A tryptophan on a helix, with leucines and a phenylalanine nearby and charged residues around them, marks this site on a DnaA N-terminal domain-containing protein from Actinomycetota. The binder is a nanobody. Every structure and binding verdict here comes from computation, with no experiment behind it.

Target, possibly one domain of the protein: MNSEFSLETLKQSWNQVLDAVLEVDRVAWLLWFDARLVSLDGKVLEVSFADSEKFSGDHNFKSARKPEQTAKLVSAILQVTGVELEVIES

Starting nanobody: EVQLVESGGGLVQPGGSLTLSCAASGFTFSSYAMAWYRQAPGKKRELVAGISPRGRAAYMDSVKGRFTISRDNAKNSVYLQMNSLRAEDTAVYYCAAGQYGLDFTKYWGQGTLVTVSS

The predicted pose of the binder on its target:
């Protein structure tokens, strides 16, 4: 049981997670590199790509992040942290 | 006091080329990921290309094979070489920077206009 795993510990490893994505798939990296980590509730990680109201972007990048691209992020998180998470976007 | 200043935009014919530049100051450039975004009239801003701190480039499908992103850490600059330009590439192009692993706050430039018109 990873009782000390938290949003804060994930943030501390996020560079390593992104580097792991980059090694596997450069397009996946491009889709995830600027994700902001919003919350971690149980095993559900909420991320956001909203840059203030000016660029709120349900329709530019969200459709490009298909399940296979999300799977690469989830796999990288598992590789780096040992924890399997579900990822949702707000 | 982070500043990103884009330049190199202009009017060009379809099939033509332009090089955009982005000069950065106010942060340790070599530790930041850099990206180009664009915003066409009546559309939302979209990601075009990104480059990791160590210089590995990635591209959205709409520009892959036509655009090349590069960086020169000695000059604190990132570039976008745009070839085989099409009317649909007409947009204001923005340089952006973000440090890995923090509450990822993008820094944005003012933009440079590229018009592709016959």
């Amino acid at each position: 049981m990873n009782s000390e795993f938290s949003l804060e510990t994930l943030k501390q490893s996020w560079n390593q997670v992104l580097d792991a994505v980059l090694e596997v798939d450069r397009v996946a990296w491009l889709l995830w590199f600027d994700a902001r980590l919003v919350s971690l509730d149980g095993k559900v990680l909420e991320v956001s790509f909203a840059d203030s109201e000016k660029f709120s972007g349900d329709h530019n990048f969200k459709s490009a992040r298909k399940p296979e691209q999300t799977a690469k992020l989830v796999s990288a998180i598992l590789q780096v942290t040992g924890v399997e998470l579900e990822v949702i976007e707000s | 006091e982070v500043q990103l200043v884009e330049s190199g935009g202009g009017l060009v014919q379809p099939g033509g080329s332009l090089t955009l530049s982005c000069a950065a100051s106010g942060f340790t450039f070599s530790s930041y990921a850099m990206a180009w975004y664009r915003q066409a009239p009546g559309k939302k801003r979209e990601l075009v290309a990104g480059i990791s701190p160590r210089g590995r480039a990635a591209y959205m499908d709409s520009v892959k094979g036509r655009f090349t992103i590069s960086r020169d850490n000695a000059k604190n600059s990132v570039y976008l070489q745009m070839n085989s330009l099409r009317a649909e590439d007409t947009a204001v192009y923005y340089c952006a920077a973000g440090q890995y692993g923090l509450d990822f706050t993008k820094y944005w430039g003012q933009g440079t206009l590229v018009t592709v018109s016959s």

Residues are numbered sequentially along each chain, without an antibody numbering scheme. Each candidate makes its swaps in the template, the best nanobody so far.

Q: Binder Ser52 grazes target Leu22 and Trp29, while its CDR2 neighbour Arg56 rests on Leu22 and forms a salt bridge with target Glu23. If you try Ser52→Trp + Arg56→Lys, what outcome do you anticipate?

A: A large predicted decline, with no reliable binding pose. Lysine keeps the positive charge, so the bulky tryptophan is the likelier culprit, though neither swap is tested alone.

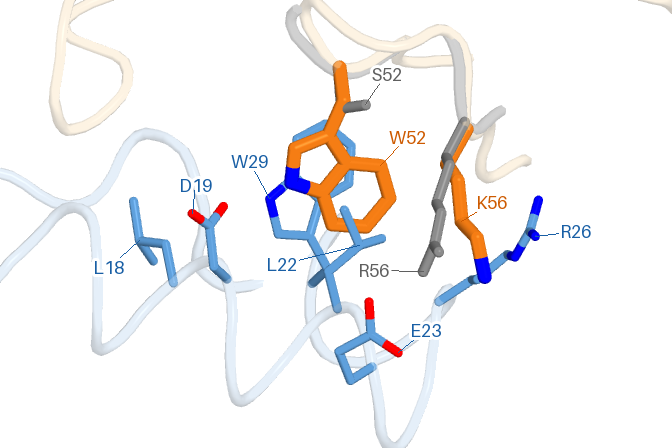
Ser52→Trp + Arg56→Lys laid onto the earlier pose, with old side chains gray, new ones orange, and target residues, including Leu22, Glu23 and Trp29, blue. The close-ups each come from a single predicted structure, whose polar contacts are dashed; the discussion ignores those that don't recur across predictions.

Q: In CDR2, Ser52 lies just within reach of target Leu22 and Trp29, and Ala57 brushes target Arg26. Can you tell whether Ser52→Tyr + Ala57→Asp damages the interface?

A: Yes, predicted binding suffers badly, and the nanobody cannot be placed with confidence. Aspartate could in principle pair with Arg26, so suspicion again falls on a large ring at binder position 52.

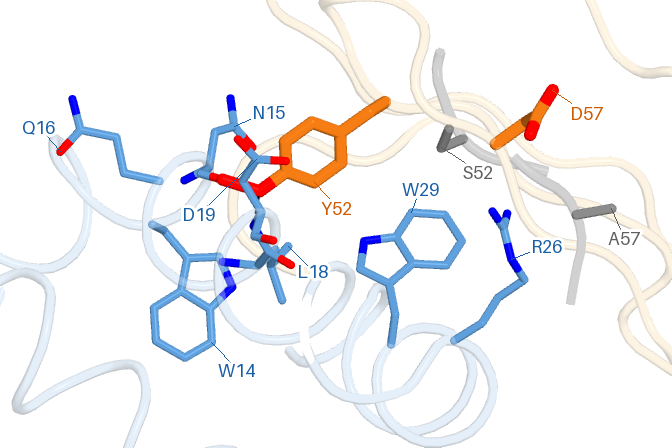
Ser52→Tyr + Ala57→Asp, with target Leu18, Arg26 and Trp29.

Q: Gly50 in CDR2 skims target Trp29 and Leu30. Tyr100 in CDR3 lies against target Asn15, Leu18 and Trp29, hydrogen-bonding to the last. Does Gly50→Lys + Tyr100→Ser tend to improve or spoil binding?

A: It is predicted to spoil it severely, and no dependable pose emerges. Lysine may force a charge against a nonpolar surface, while serine gives up the ring's packing; either could be responsible.

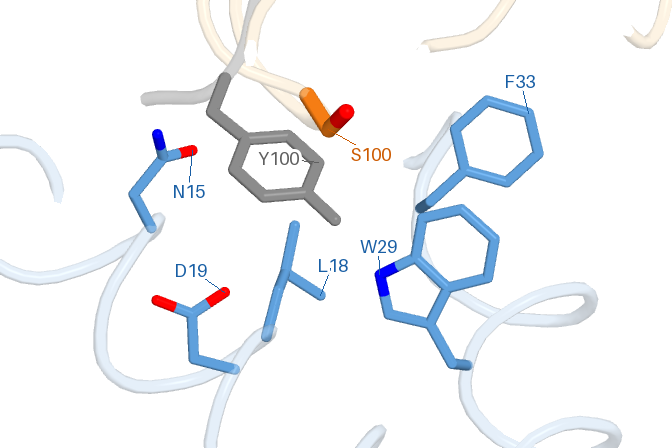
Tyr100→Ser, with target Asn15, Leu18 and Trp29.

Q: Tyr59 in CDR2 lightly meets target Val27 and Leu30, and binder Tyr100 has its hydrogen bond to target Trp29. After Tyr59→Gln + Tyr100→Trp, does binding go down?

A: No, predicted binding stays level, and the template stands. Gln59 still grazes Leu30. Trp100 loses the hydrogen bond but keeps the packing and adds target Phe33, perhaps an even trade.

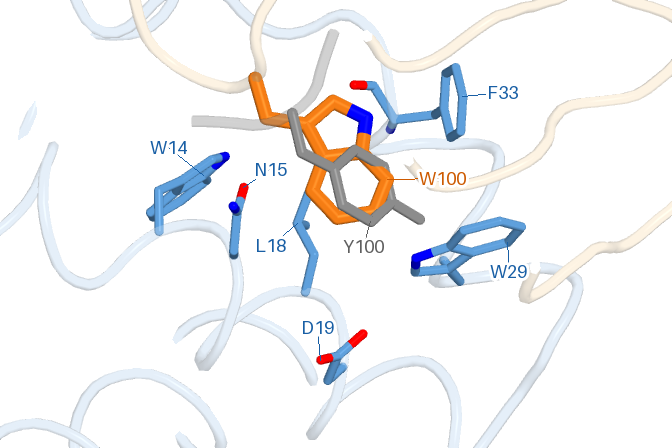
Tyr100→Trp, with target Leu18, Trp29 and Phe33.

Q: Binder Gly50 sits at the edge of target Trp29 and Leu30, and Gly101 in CDR3 just reaches target Trp14. What would you expect from Gly50→Asp + Gly101→Ser?

A: A steep predicted decline, without a credible pose. Both charged replacements for Gly50 accompany a collapse, suggesting little tolerance for bulk or charge there, although Gly101 may also supply needed flexibility.

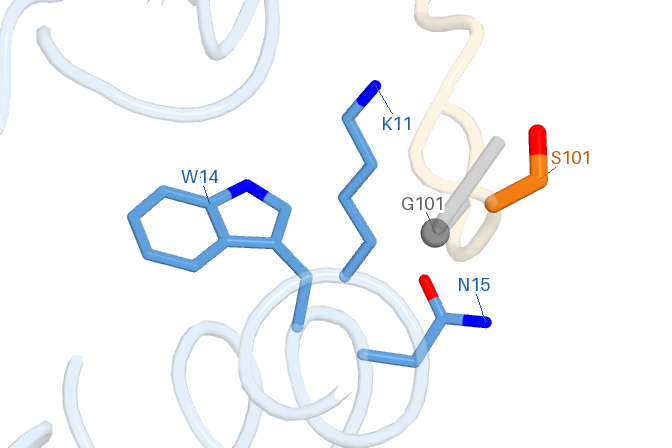
Gly101→Ser, with target Lys11, Trp14 and Asn15.

Q: Binder Arg56 pairs with target Glu23 but sits near the like charge of target Arg26. Lys106 in CDR3 has no steady partner. Does Arg56→Asp + Lys106→Asp harm the interface?

A: No, binding is predicted to hold, and the template is unchanged. Asp56 touches target Leu22 and forms a salt bridge with Arg26, apparently exchanging one ion pair for another. Asp106 finds no partner, and binder Phe104 slips off target Phe33.

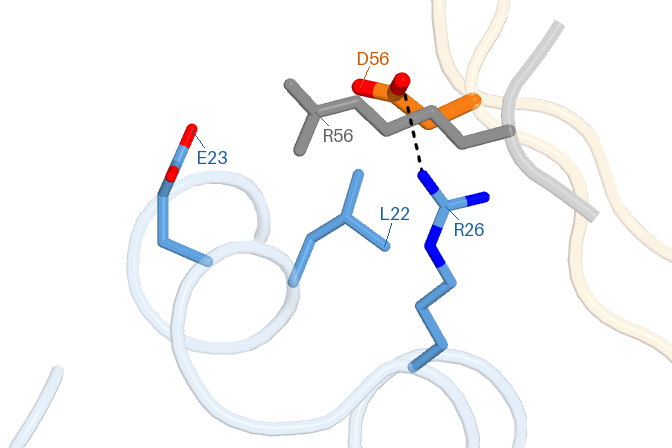
Arg56→Asp, with target Leu22, Glu23 and Arg26.

Q: The binder's Ala35, in CDR1, nestles against target Phe33, while its Arg56 meets target Leu22 and Glu23. Is Ala35→Trp + Arg56→His likely to help or hurt binding?

A: It hurts greatly in the prediction, leaving no trustworthy pose. Since position 56 can accept even a charge reversal, tryptophan crowding Phe33 is the more plausible cause.

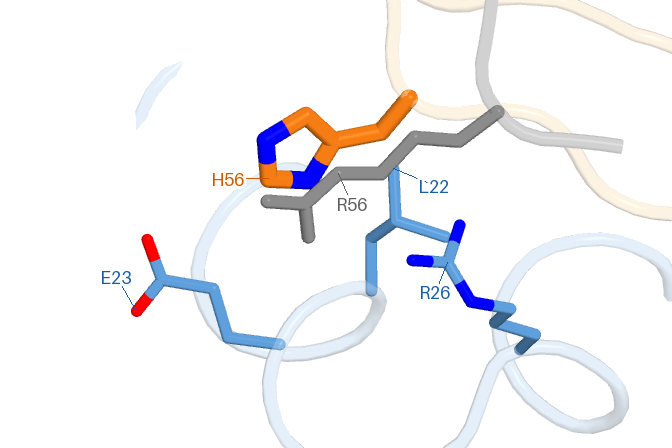
Arg56→His, with target Leu22, Glu23 and Arg26.

Q: In CDR3, Asp103 forms a salt bridge with target Arg36, and Phe104 covers target Phe33 and Asp34. Does binding fall after Asp103→Tyr + Phe104→Glu?

A: Yes, predicted binding falls, and the pose becomes uncertain. The swaps remove Arg36's charged partner and put an acid in place of a ring near Asp34, either of which could be costly.

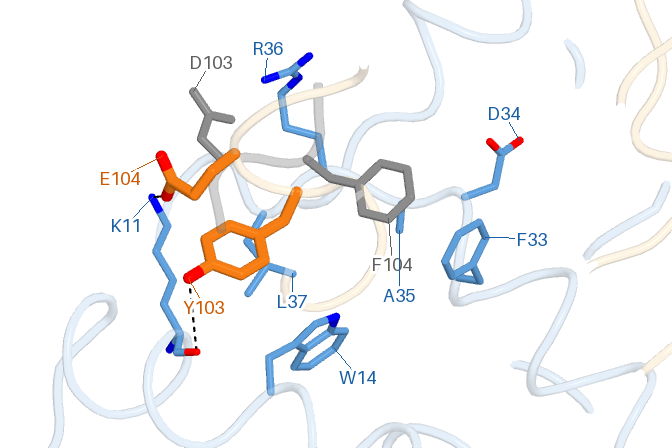
Asp103→Tyr + Phe104→Glu, with target Phe33, Asp34 and Arg36.

Q: Binder Arg56 lies among target Leu22, Glu23 and Arg26, and binder Tyr100 against target Asn15, Leu18 and Trp29. What do you anticipate from Arg56→Ile + Tyr100→Arg?

A: A predicted improvement, and this candidate becomes the template. Ile56 leans on Leu22 and Arg26, plausibly avoiding charge repulsion, while Arg100 only brushes Asn15. The pose shifts: binder Leu102 gains target Lys11 and binder Trp108 gains target Ser52, while binder Phe104 leaves target Phe33 and Asp34. Neither swap can claim the credit alone.

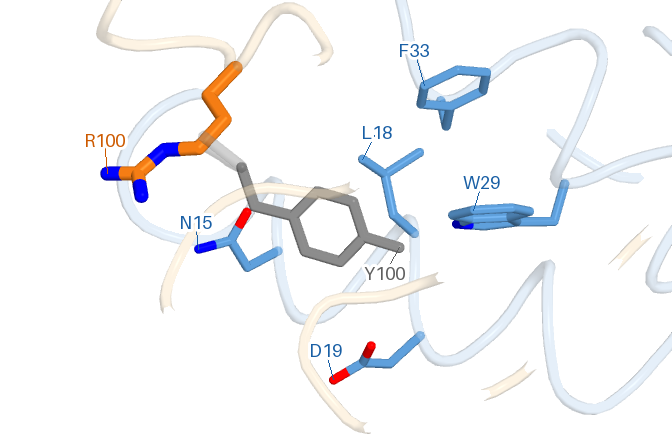
Tyr100→Arg, with target Asn15, Leu18 and Trp29.

Q: Binder Ser52 now sits against target Trp29, and Arg54 in CDR2 grazes target Asp19. Can you say whether Ser52→Phe + Arg54→His damages the interface?

A: Yes, modelled binding suffers heavily, and no convincing pose remains. Arg54 has little contact to lose, which points again to an oversized ring at position 52.

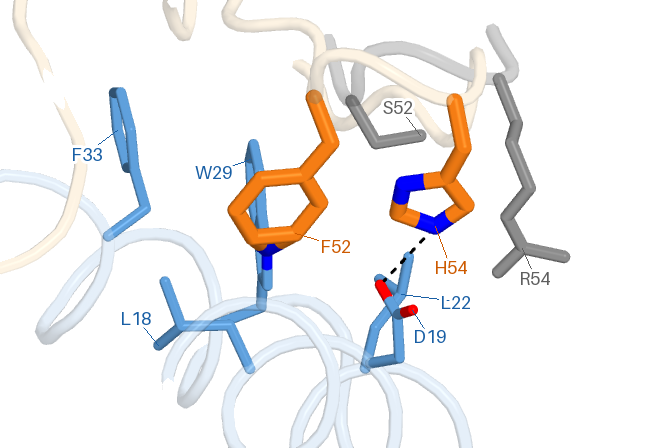
Ser52→Phe + Arg54→His, with target Asp19, Leu22 and Trp29.

Q: Binder Ser52 contacts target Trp29, and Leu102 in CDR3 lies along target Lys11. Does Ser52→Trp + Leu102→Tyr tend to improve or spoil binding?

A: It is expected to spoil it badly, with the pose again unresolved. Tyr102 may contribute, but every aromatic tried at position 52 fares alike whatever its companion, suggesting a tight space beside Trp29.

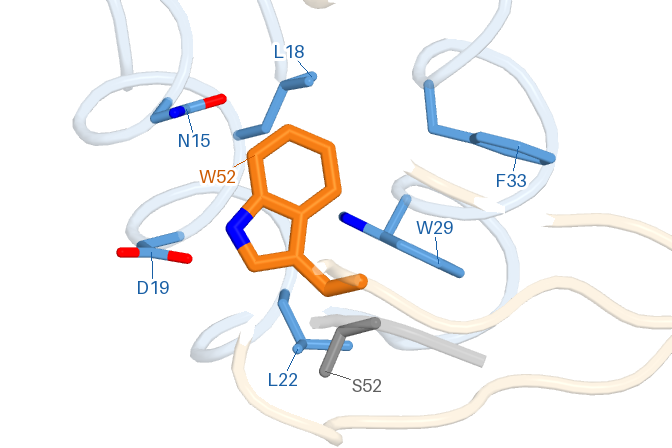
Ser52→Trp, with target Leu18, Leu22 and Trp29.

Q: Binder Ser52 rests on target Trp29, while Gly98 in CDR3 hardly reaches target Phe33 and Asp34. After Ser52→Thr + Gly98→Val, does binding go down?

A: No, predicted binding goes up instead, and both swaps enter the template. Thr52 touches target Leu22 as well as Trp29, and Val98 meets Phe33. These small branched side chains probably fill gaps without crowding. In the framework, Gln39 and Arg45 gain hydrogen bonds to the target backbone, and Lys44 replaces Arg45 against target Phe55.

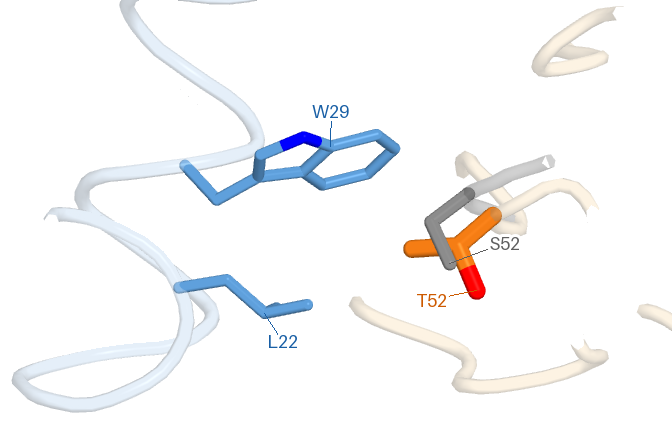
Ser52→Thr, with target Leu22 and Trp29.

Q: Binder Ile56 contacts target Leu22 and Arg26. Binder Lys106 now forms a salt bridge with target Asp34 and hydrogen bonds to its backbone and to target Ser52. What would you expect from Ile56→Arg + Lys106→Arg?

A: A predicted decline. Arg56 regains target Glu23, along with the like charge of Arg26. Arg106 keeps the salt bridge but loses the hydrogen bonds, and framework contacts with target Lys54 and Phe55 disappear. Keeping the charge may not preserve the geometry.

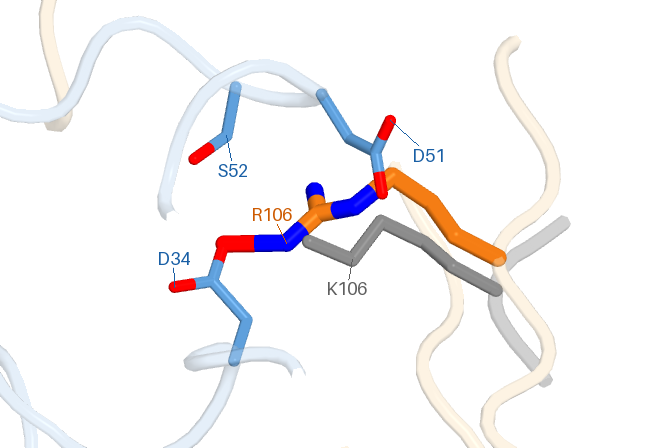
Lys106→Arg, with target Asp34, Asp51 and Ser52.

Q: Pro53 in CDR2 has no stable target contact, whereas binder Arg100 now hydrogen-bonds to target Asn15 and pairs with target Asp19. Does Pro53→Leu + Arg100→Tyr harm the interface?

A: No, computed binding holds, and the template stays. Leu53 remains unengaged. Tyr100 meets target Trp14 and Leu37 and makes a backbone hydrogen bond to Asn15, while binder Gly101 loses its own. New packing may offset the lost polar contacts.

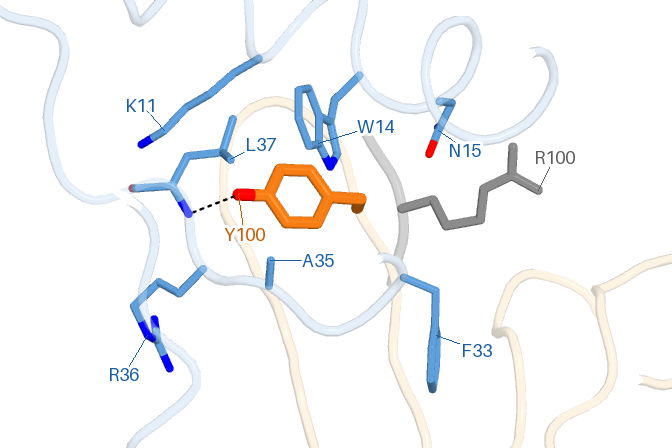
Arg100→Tyr, with target Trp14, Asn15 and Leu37.

Q: Binder Phe104 now lies across target Asp34, Ala35 and Arg36, and binder Lys106 bonds to target Asp34 and Ser52. Is Phe104→Tyr + Lys106→Met likely to help or hurt binding?

A: It is predicted to help, and both swaps join the template. Tyr104 keeps the ring's contacts, reaches target Asp51 and hydrogen-bonds to the Asp34 backbone. Met106 settles against target Asp51 and Ser52, while binder Arg100 gains target Trp14 and the backbone of target Phe33. Together these seem to outweigh the lost salt bridge and framework hydrogen bonds.

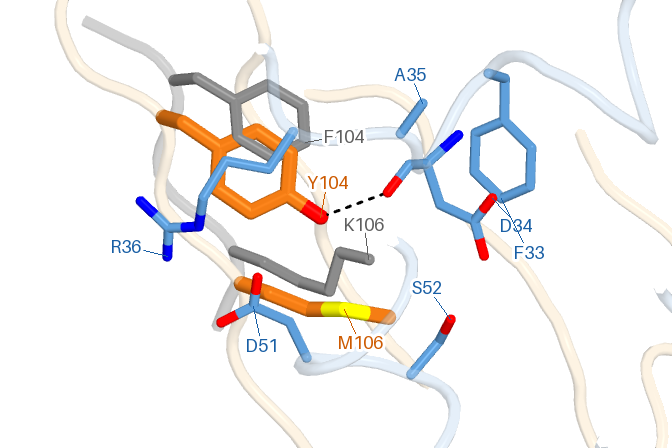
Phe104→Tyr + Lys106→Met, with target Asp34, Arg36, Asp51 and Ser52.

Q: Ala33 in CDR1 sits against target Trp29 and Phe33, and binder Leu102 against target Lys11 and Gln12. Does binding drop after Ala33→Tyr + Leu102→Trp?

A: Yes, predicted binding drops sharply. Tyr33 keeps the same partners, but Trp102 only skims its own, and binder Arg100 loses its bond to the Phe33 backbone. The larger rings may displace CDR3, though these modest contact changes hardly explain so large a fall.

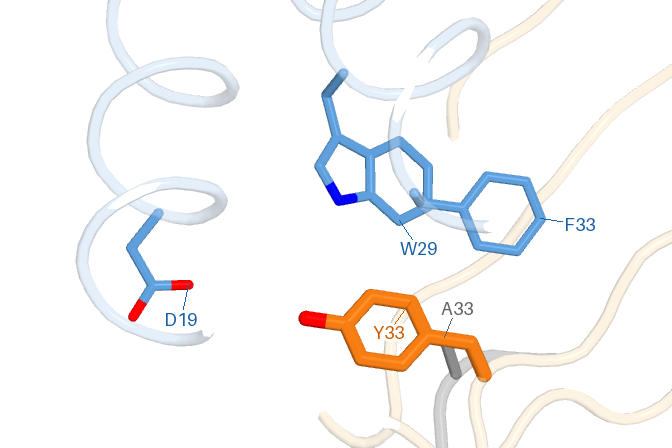
Ala33→Tyr, with target Asp19, Trp29 and Phe33.

Q: Binder Thr52 touches target Leu22 and Trp29, and binder Arg54 brushes target Asp19. If you try Thr52→Val + Arg54→Asn, what do you anticipate?

A: A decline in predicted binding. Val52 keeps both partners, Asn54 has none, and binder Arg100 loses target Trp14 and Phe33. Threonine's hydroxyl or arginine's attraction to Asp19 might matter, but the contacts do not settle which.

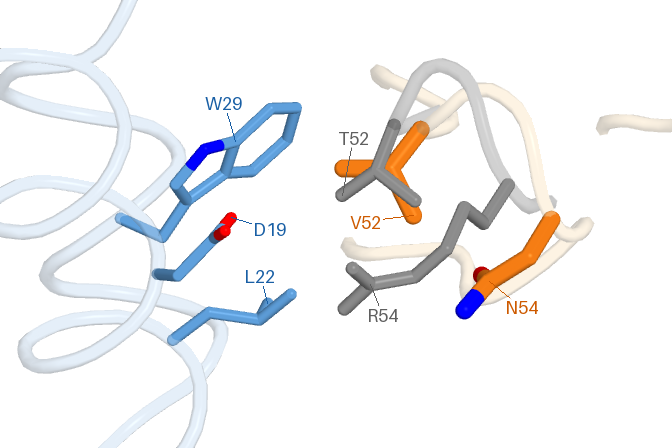
Thr52→Val + Arg54→Asn, with target Asp19, Leu22 and Trp29.

Q: Binder Arg54 just reaches target Asp19, and binder Ile56 leans on target Leu22 and Arg26. Can you tell whether Arg54→Ser + Ile56→Arg damages the interface?

A: No, binding is expected to hold, and the template is kept. Ser54 makes no lasting contact, and Arg56 pairs with target Glu23 near Arg26. Binder Lys44 gains a salt bridge to target Asp58, while binder Ala33 loses target Phe33. This tolerance hints that Val52 and Arg106 lie behind their candidates' declines, though neither is isolated.

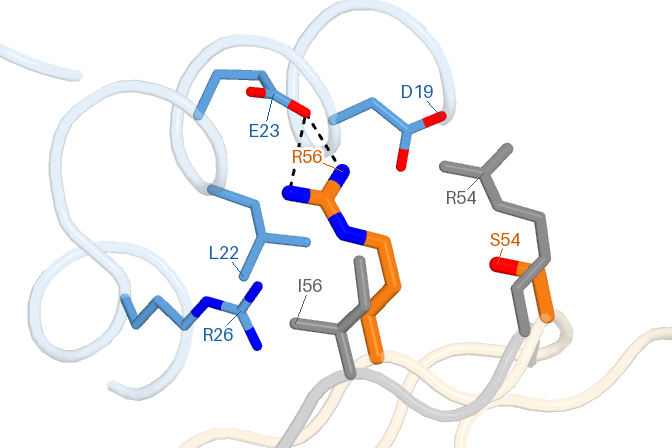
Arg54→Ser + Ile56→Arg, with target Asp19, Glu23 and Arg26.

Q: Binder Arg100 contacts target Trp14 and Leu18 and hydrogen-bonds to target Asn15 and Phe33. Binder Tyr104 spans target Asp34, Ala35, Arg36 and Asp51. Does Arg100→Met + Tyr104→Trp tend to improve or spoil binding?

A: It seems to do neither in the prediction, so neither swap is kept. Met100 lies against Leu18 and Phe33, Trp104 hydrogen-bonds to the backbone of target Ala35 in place of Asp34, and binder Leu102 gains a backbone bond to target Lys11. The exchanges apparently balance.

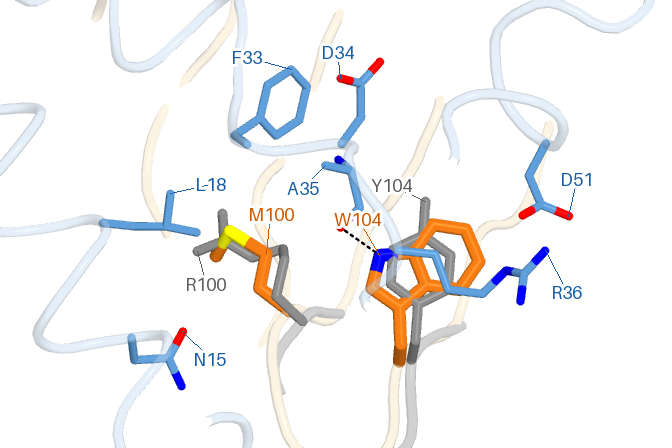
Arg100→Met + Tyr104→Trp, with target Leu18, Phe33, Ala35 and Arg36.

The best design carries Ser52→Thr + Arg56→Ile + Gly98→Val + Tyr100→Arg + Phe104→Tyr + Lys106→Met. Its interface is confidently modelled, and its predicted binding is far better than the starting nanobody's.

Its sequence: EVQLVESGGGLVQPGGSLTLSCAASGFTFSSYAMAWYRQAPGKKRELVAGITPRGIAAYMDSVKGRFTISRDNAKNSVYLQMNSLRAEDTAVYYCAAVQRGLDYTMYWGQGTLVTVSS

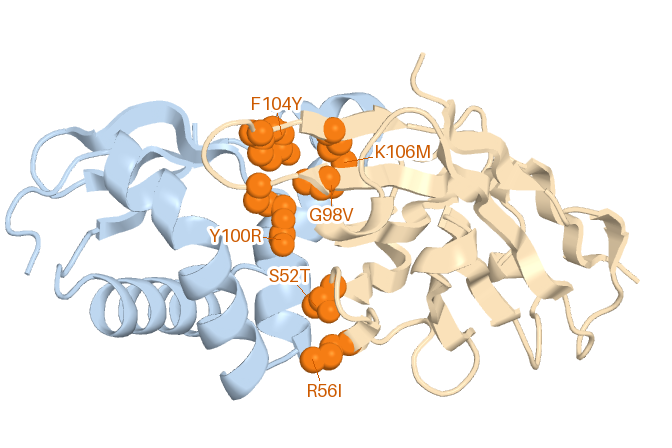
The whole final complex, with the target pale blue, the binder pale orange, and side chains that differ from the start as orange spheres.

The predictions favor a close, mostly nonpolar fit over target Trp29, Leu30 and Phe33. Binder Ala33, Ala35, Thr52, Ala58 and Val98 supply compact side chains there, supported by framework Leu47 and Met60. Framework Tyr37 hydrogen-bonds to target Asp34, and framework Arg45 and Trp108 cover target Phe55.

Toward target Asp34 and Asp51, they favor a ring at binder position 104 that can hydrogen-bond to the target backbone, together with methionine at 106. Leucine at 102 suits target Lys11 and Gln12. Binder positions 56 and 100 are more forgiving: isoleucine and arginine improve the prediction together, but 56 also accepts either charge, and 100 accepts other long or aromatic side chains.

The predictions argue most consistently against aromatics at binder position 52, and next against charges at 50. Large rings at 33, 35 or 102 also look risky, as does trading Asp103 away while making 104 acidic, although each warning rests on paired swaps.